Substitutions in a minibinder against a Leuconostoc glutamine amidotransferase-like domain

The target was a type 1 glutamine amidotransferase-like domain-containing protein from Leuconostoc, and the binder was a 65-residue miniprotein.

Target sequence: MQQIRNDLLEFRLDQVDFLDVKFENVKKLYDYDLIFLNGGYPFYLLHFLKKSGADYILKDISRTGVPVFGLSAGSIVMGPSIEYLQYLYPEDNQFNDTDLTGLNLTSTTIFPHFKEMLTRGADIDKKLTSYENTTGIKITRLNNDQALSCHCKNKVLIS

Starting binder: MLRITVPLPRVRIIVVDADGKPSLRFRIRPLPGDRRYIEVEPADPDDDDLKVLNAVPDGVEVSLN

A model of the two together, with the target as the first chain:
């Protein structure tokens, strides 16, 4: 009798849901087994994660073992803070937020596109090093062909 | 291509965004012949911003390619 959302023996992912944290009830996050934080602008995304309260919910469900994956800006906001982006790109903080703490789902602060920025003549590594020396914060550089998996306090670079 | 081990036979997935426009930057599909895995790849093949950073619990495997 069993119908009818076609819960086939083989899992079908055409039933991926979407949550816009600006407008929707963020408590629906509790109903899922896997969470992806989509890309975009880190300051913008973090602003609305906090304004909606989704930041607290994501921390809560991550503690229960639900995987949270970040893509681009989503991976940036998963760290302890985006204050390093205030240093590098202050113009991107369009809301002038002063609380730039991240979701703290990992202790790792990343800078993506690192090799790509170097080849465009940017002095990005010098700026990152200056920030690290001034603050004591370590910034993990990631190239476009790399990813980082954080796993029970272990970190695995995938390349 | 990101490969994720799925601990459940059915996985309910949600994508979180603040943009107000459904712009899924990746596609998710099960691996043929092995429903314990899903593949994640950029929806735009020119988009190389696909990074995965997570506090992944034990028993979840993550790989690229």
């Amino acid at each position: 009798m069993q119908q009818i959302r076609n819960d086939l023996l083989e899992f079908r992912l055409d039933q991926v849901d979407f949550l816009d944290v600006k407008f929707e009830n963020v408590k629906k996050l509790y109903d899922y087994d896997l969470i992806f934080l989509n890309g975009g602008y880190p300051f913008y995304l973090l602003h609305f994660l906090k304004k909606s309260g989704a930041d607290y919910i994501l921390k809560d469900i991550s503690r229960t073992g639900v995987p949270v994956f970040g893509l681009s800006a989503g991976s940036i906001v998963m760290g302890p803070s985006i204050e390093y982006l205030q240093y590098l790109y202050p113009e991107d903080n369009q809301f002038n937020d002063t609380d730039l703490t991240g979701l703290n789902l990992t202790s790792t602060t990343i800078f993506p596109h690192f090799k790509e920025m170097l080849t465009r003549g940017a002095d990005i590594d010098k700026k990152l090093t200056s920030y690290e020396n001034t603050t004591g914060i370590k910034i993990t550089r990631l190239n476009n062909d790399q990813a980082l998996s954080c796993h029970c306090k272990n970190k695995v670079l995938i390349s | 291509m990101l490969r994720i081990t799925v601990p459940l036979p059915r996985v309910r997935i949600i994508v979180v965004d603040a943009d107000g426009k459904p712009s899924l930057r990746f596609r998710i599909r099960p691996l043929p012949g092995d429903r314990r895995y899903i593949e994640v790849e950029p929806a735009d093949p020119d988009d190389d911003d696909l990074k995965v950073l997570n506090a992944v619990p034990d028993g979840v495997e993550v790989s690229l390619n």

The target's site included the strands Q15–D20, L34–L37, V68–L71 and Q146–H151, with neighbouring loops and helices. All structures were modelled, and every effect on binding is a prediction rather than a measurement. Each candidate was compared with the parent sequence, the best design up to that point. Substitutions always refer to the binder.

(1) I14H+V52K ranked far lower than the parent sequence. Binder I14, in the second strand, had packed against target residues including F18, L19, Y32 and I35, while V52, in the fifth, only grazed target G70 and L71. The candidate could not be placed reliably. Histidine may have suited that largely nonpolar patch poorly, but the two effects were not separable.

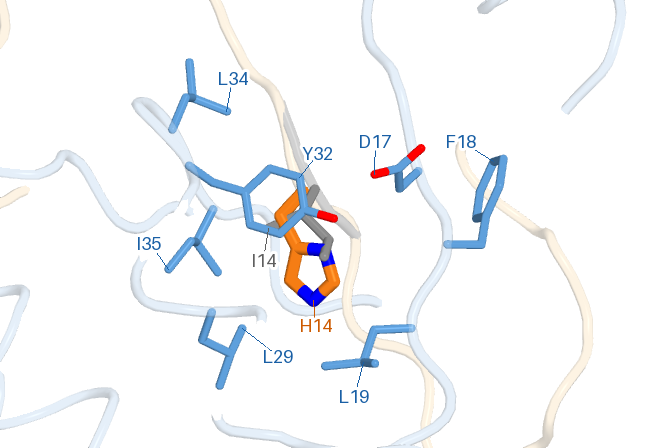
I14H beside target F18, L19, Y32 and I35, with the old side chain gray, the new one orange and target residues blue. These views use one predicted model apiece and draw its polar contacts as dashes; a bond that most other predictions lack is treated as absent in the text.

(2) With I14R alone, predicted affinity fell sharply, and again no dependable complex emerged. A long, charged side chain probably could not occupy the hydrophobic space that isoleucine had filled.

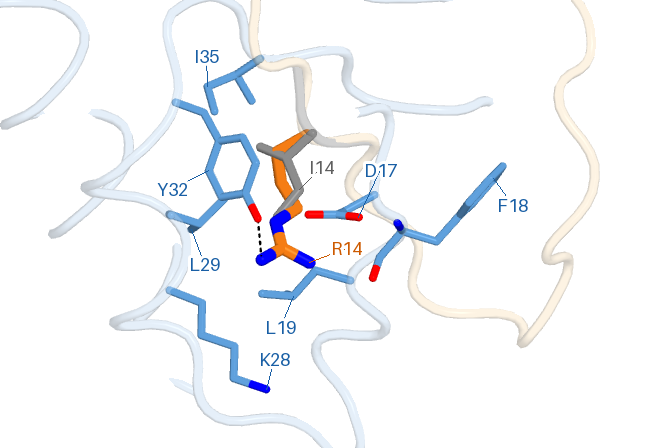
I14R with target F18, L19, K28, Y32 and I35.

(3) V16I+F26N+D49E ranked lower, and its placement was uncertain. In the parent sequence, second-strand V16 touched target L37, third-strand F26 touched target F36 and L71, and loop residue D49 lay against target H113. Losing the aromatic ring was a plausible cause, though it was not isolated.

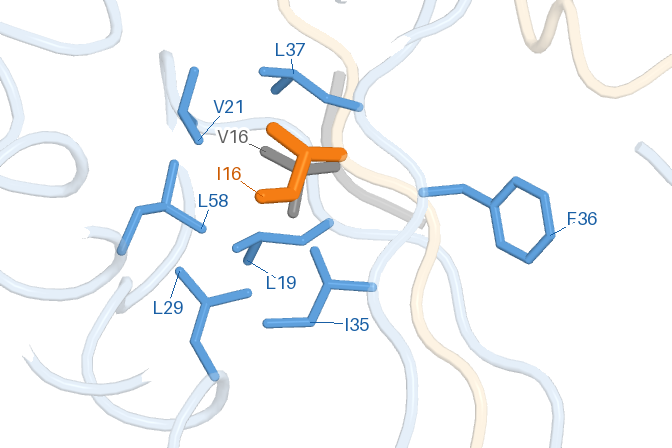
V16I near target I35, F36 and L37.

(4) R10E raised predicted affinity greatly and became the parent sequence. This loop position barely reached the target either before (D33) or after (L13, D14, D33). However, adjacent binder V11 gained backbone hydrogen bonds to target D14 and Q15, and V6 met target L34. The gain may have come from longer strand pairing, since direct contacts did not explain why glutamate helped near acidic residues.

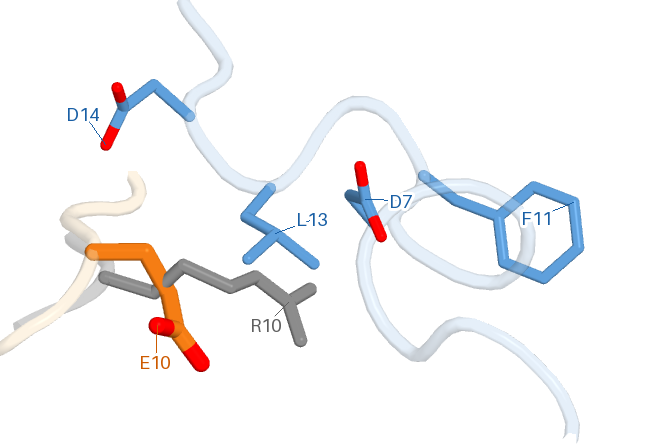
R10E among target D7, F11, L13 and D14.

(5) E41S+K51S+L53Q ranked far lower. Position 41, in the fourth strand, had no stable contact in either form. Loop residue S51 left target L71 for S72, S75 and P112. In the fifth strand, Q53 hydrogen-bonded to target G70, S75 and T106 but gave up leucine's packing on F69 and backbone pairing with L148. The new polar contacts may not have offset these losses and that of binder V11's backbone bonds.

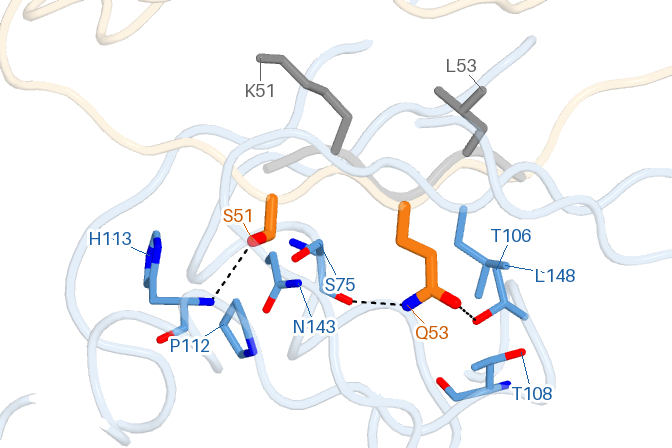
L53Q and K51S with target S75, T106, P112 and L148.

(6) Predicted affinity fell steeply with R12F, which yielded no trustworthy binding pose. Binder R12, in the second strand, had formed a hydrogen bond to the target's D31 backbone and a salt bridge with D33. Phenylalanine's side chain could supply neither.

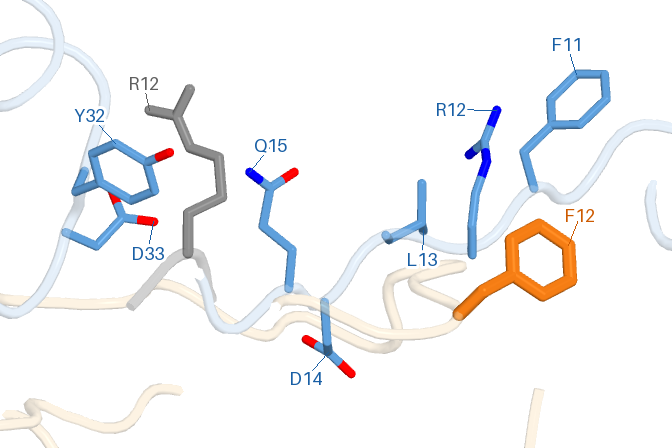
R12F laid onto the earlier design's pose, near target Q15, Y32 and D33.

(7) V56T left the ranking essentially unchanged and was not retained. Valine, in the fifth strand, had only brushed target S149–H151. The similarly shaped threonine hydrogen-bonded to S149 and, through its backbone, to H151, with no evident net benefit.

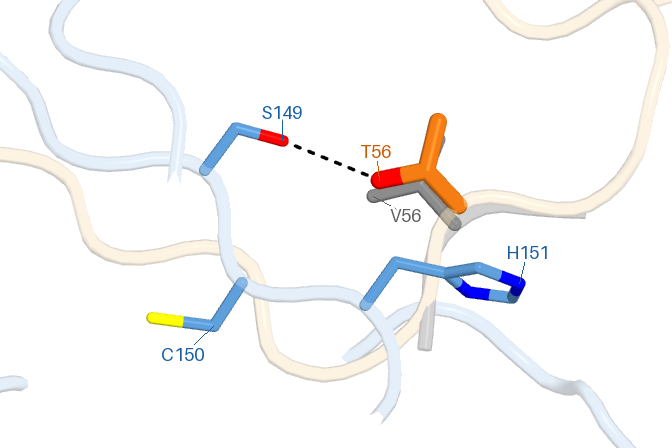
V56T alongside target S149, C150 and H151.

(8) R12W ranked far lower. Tryptophan kept the backbone pairing with target D33 and L34 but lost the D31 hydrogen bond and the salt bridge. Binder V11 also lost its bonds to target D14 and Q15. Together with R12F, this suggested that an aromatic ring fitted this polar edge badly.

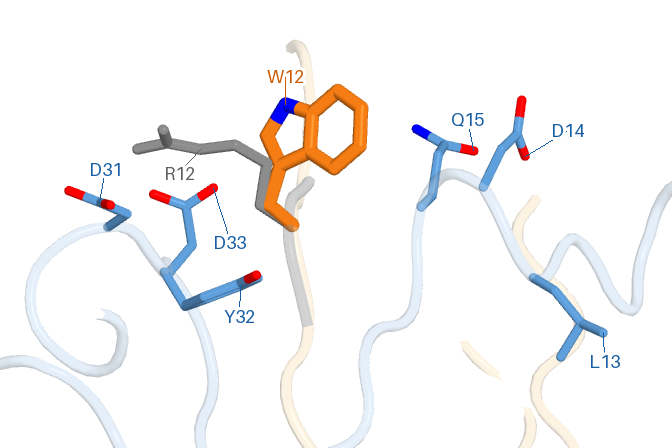
R12W with target D14, Q15, D31, Y32 and D33.

(9) Predicted affinity held about level with I14V, and the parent sequence stayed. Valine no longer reached target F18, L19, K28 or L29, but preserved packing on D17, Y32 and I35 and backbone pairing with L34 and F36. Branched, nonpolar character apparently mattered more here than reach.

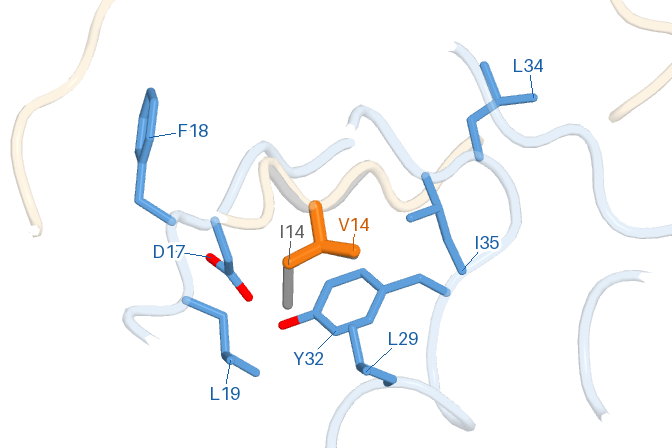
I14V facing target D17, F18, L19, Y32 and I35.

(10) I13E caused a large fall in predicted affinity. Isoleucine had packed on target V16, L34 and F36 while its backbone paired with Q15 and D17. Glutamate retained only the L34 and F36 contacts. Placing a carboxylate against these hydrophobic residues probably disrupted the pairing.

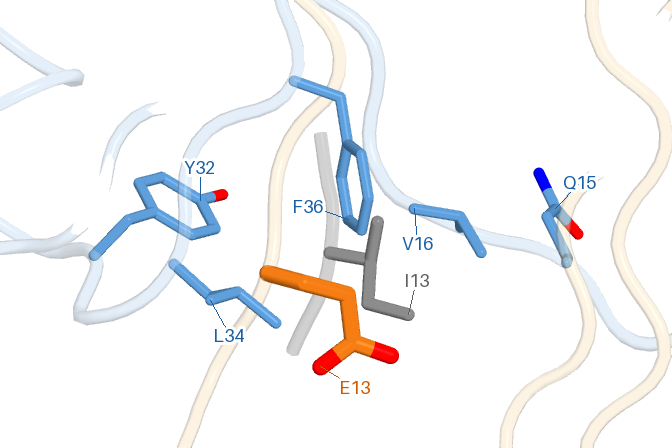
I13E with target Q15, V16, L34 and F36.

(11) K51A+N54A+V56T ranked higher and became the parent sequence. A51 exchanged lysine's contact with target L71 for packing on P112 and backbone bonds to S72 and N144. Where N54 had made only glancing contacts, A54 packed on target F69 and paired with L148 and C150. T56 also met F69 and hydrogen-bonded to S149, C150 and H151, while binder V52 and A55 gained backbone pairing. Smaller side chains may have let the fifth strand settle closer. V56T had been neutral alone, but no single substitution could be credited.

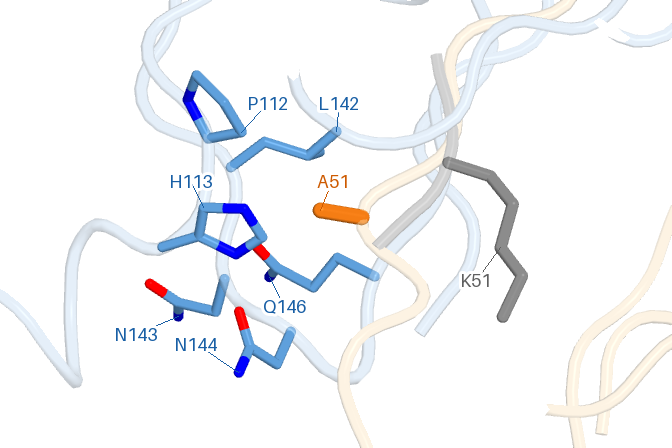
K51A with the old binder laid onto the new pose, near target P112, L142 and N144.

(12) With F26E, the design ranked far lower. Phenylalanine had covered target V16 and F36, whereas glutamate held no lasting contact, and binder V11 lost its pairing with target Q15. As with the F26N candidate, a polar replacement likely removed useful hydrophobic cover.

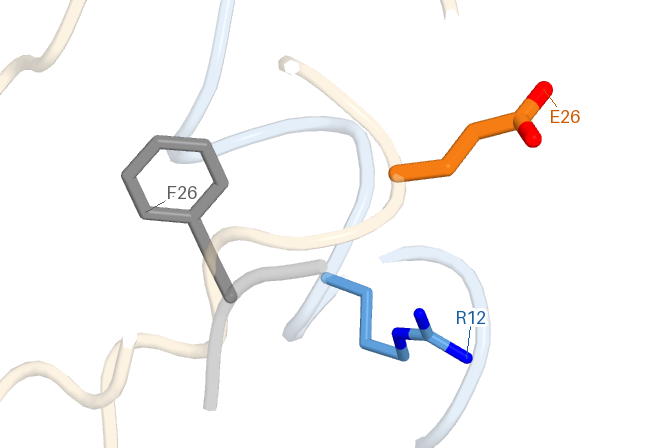
F26E with the old binder laid onto the new pose, shown with target R12.

(13) Predicted affinity rose with Y37L+A55V, and both were carried forward. Position 37, in the fourth strand, made no consistent target contact before or after. V55 kept alanine's backbone pairing with target V68 and added packing on M78, L105 and T106. Filling this mostly nonpolar pocket was the likelier explanation, although Y37L could have contributed indirectly.

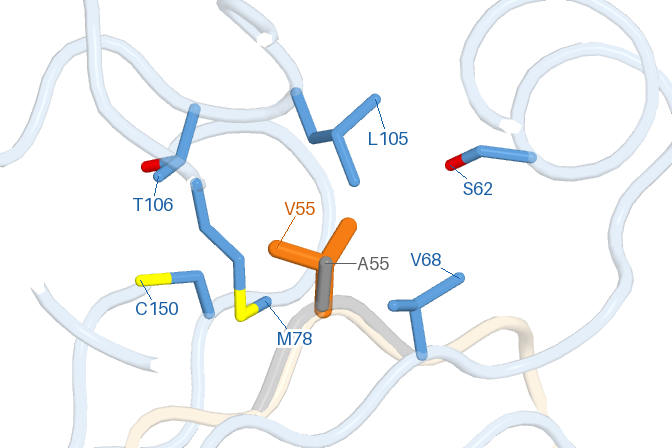
A55V among target V68, M78, L105 and T106.

(14) D19Q ranked about the same and was not adopted. Aspartate, in the loop after the second strand, had scarcely reached target D20 and Y44. Glutamine packed on target G40 and Y44 and hydrogen-bonded to the Y41 backbone, but these contacts seemed to add little.

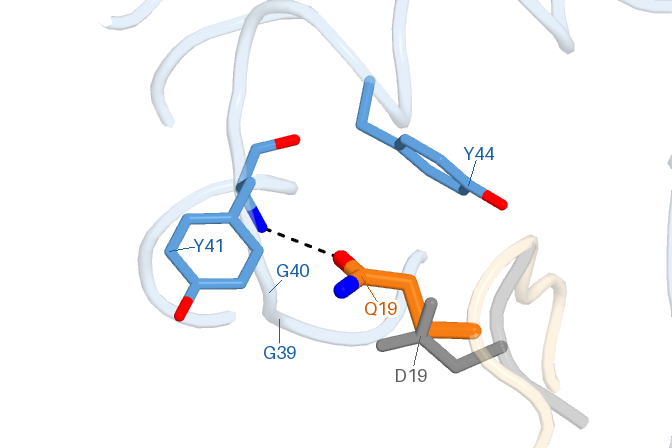
D19Q beside target G39, G40, Y41 and Y44.

(15) V16A+V55E lowered predicted affinity. Both positions kept their backbone pairing. However, A16 lost contact with target L37, and E55 traded packing on target M78, L105 and T106 for a hydrogen bond to H151. Either loss of nonpolar contact could have accounted for the fall.

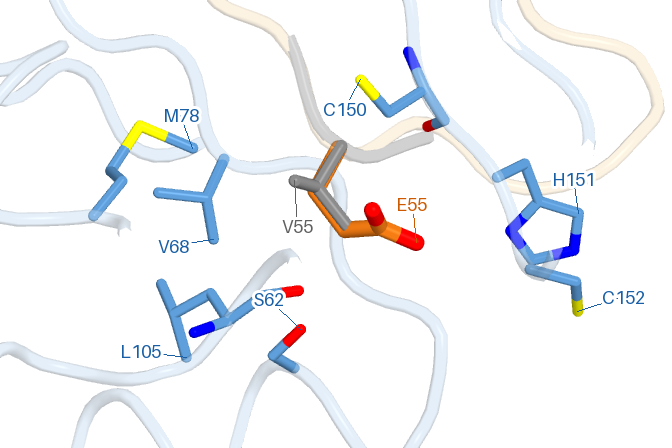
V55E with target V68, M78, L105 and H151.

(16) R12K made no appreciable difference to the ranking, so the parent sequence remained. Lysine preserved the hydrogen bond to the target's D31 backbone and the strand pairing, but not the D33 salt bridge. That bridge therefore appeared dispensable, and a flexible, basic hydrogen-bond donor seemed sufficient.

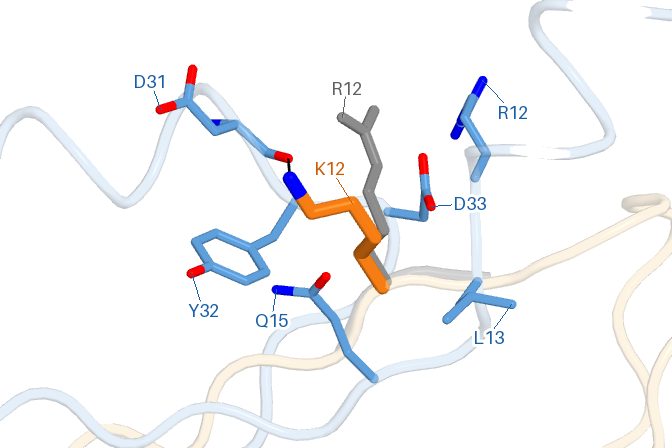
R12K with target Q15, D31, Y32 and D33.

(17) I4V+D48N+A54S ranked lower. First-strand V4 still packed on target F69. In the loop, N48 removed an acidic charge close to target E116 but lost aspartate's hydrogen bond to N144. S54 kept alanine's contacts and added a hydrogen bond to target S149, while binder V52 lost its packing on F69. These mixed changes did not identify a cause.

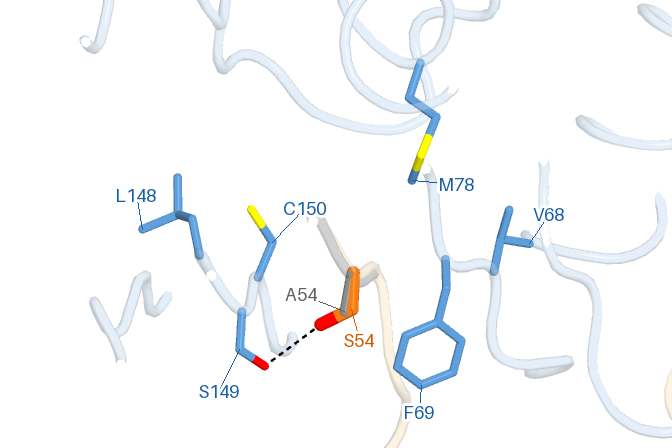
A54S near target F69, L148, S149 and C150.

The best design was candidate 13, carrying R10E+Y37L+K51A+N54A+A55V+V56T. It ranked far higher than the starting binder, and its interface was predicted with confidence.

Final binder: MLRITVPLPEVRIIVVDADGKPSLRFRIRPLPGDRRLIEVEPADPDDDDLAVLAVTPDGVEVSLN

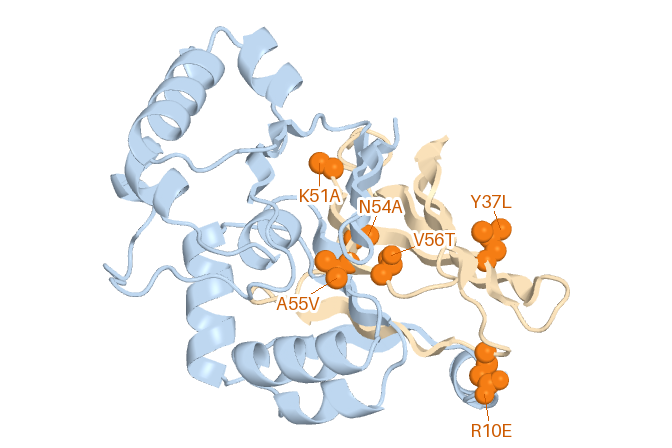
The final complex, with the target pale blue, the binder pale orange and side chains that differ from the start as orange spheres.

Overall, the predictions favored two stretches of backbone pairing: binder residues 11–17 with target Q15–V21 and D33–N38, and binder residues 50–56 with target V68–S72 and N144–C150. In the first, they favored isoleucine at 13, isoleucine or valine at 14, and arginine or lysine at 12. Glutamate was preferred to arginine at nearby position 10, and phenylalanine at 26 covered target V16 and F36. In the second, the preferred combination had alanine at 51 and 54, leucine at 53, valine at 55 and threonine at 56, although most of this evidence came from grouped substitutions. The predictions disfavored aromatic rings at 12 and charged side chains at the hydrophobic positions 13, 14, 26 and possibly 55. Extra hydrogen bonds at 19 or 56 brought no predicted gain on their own.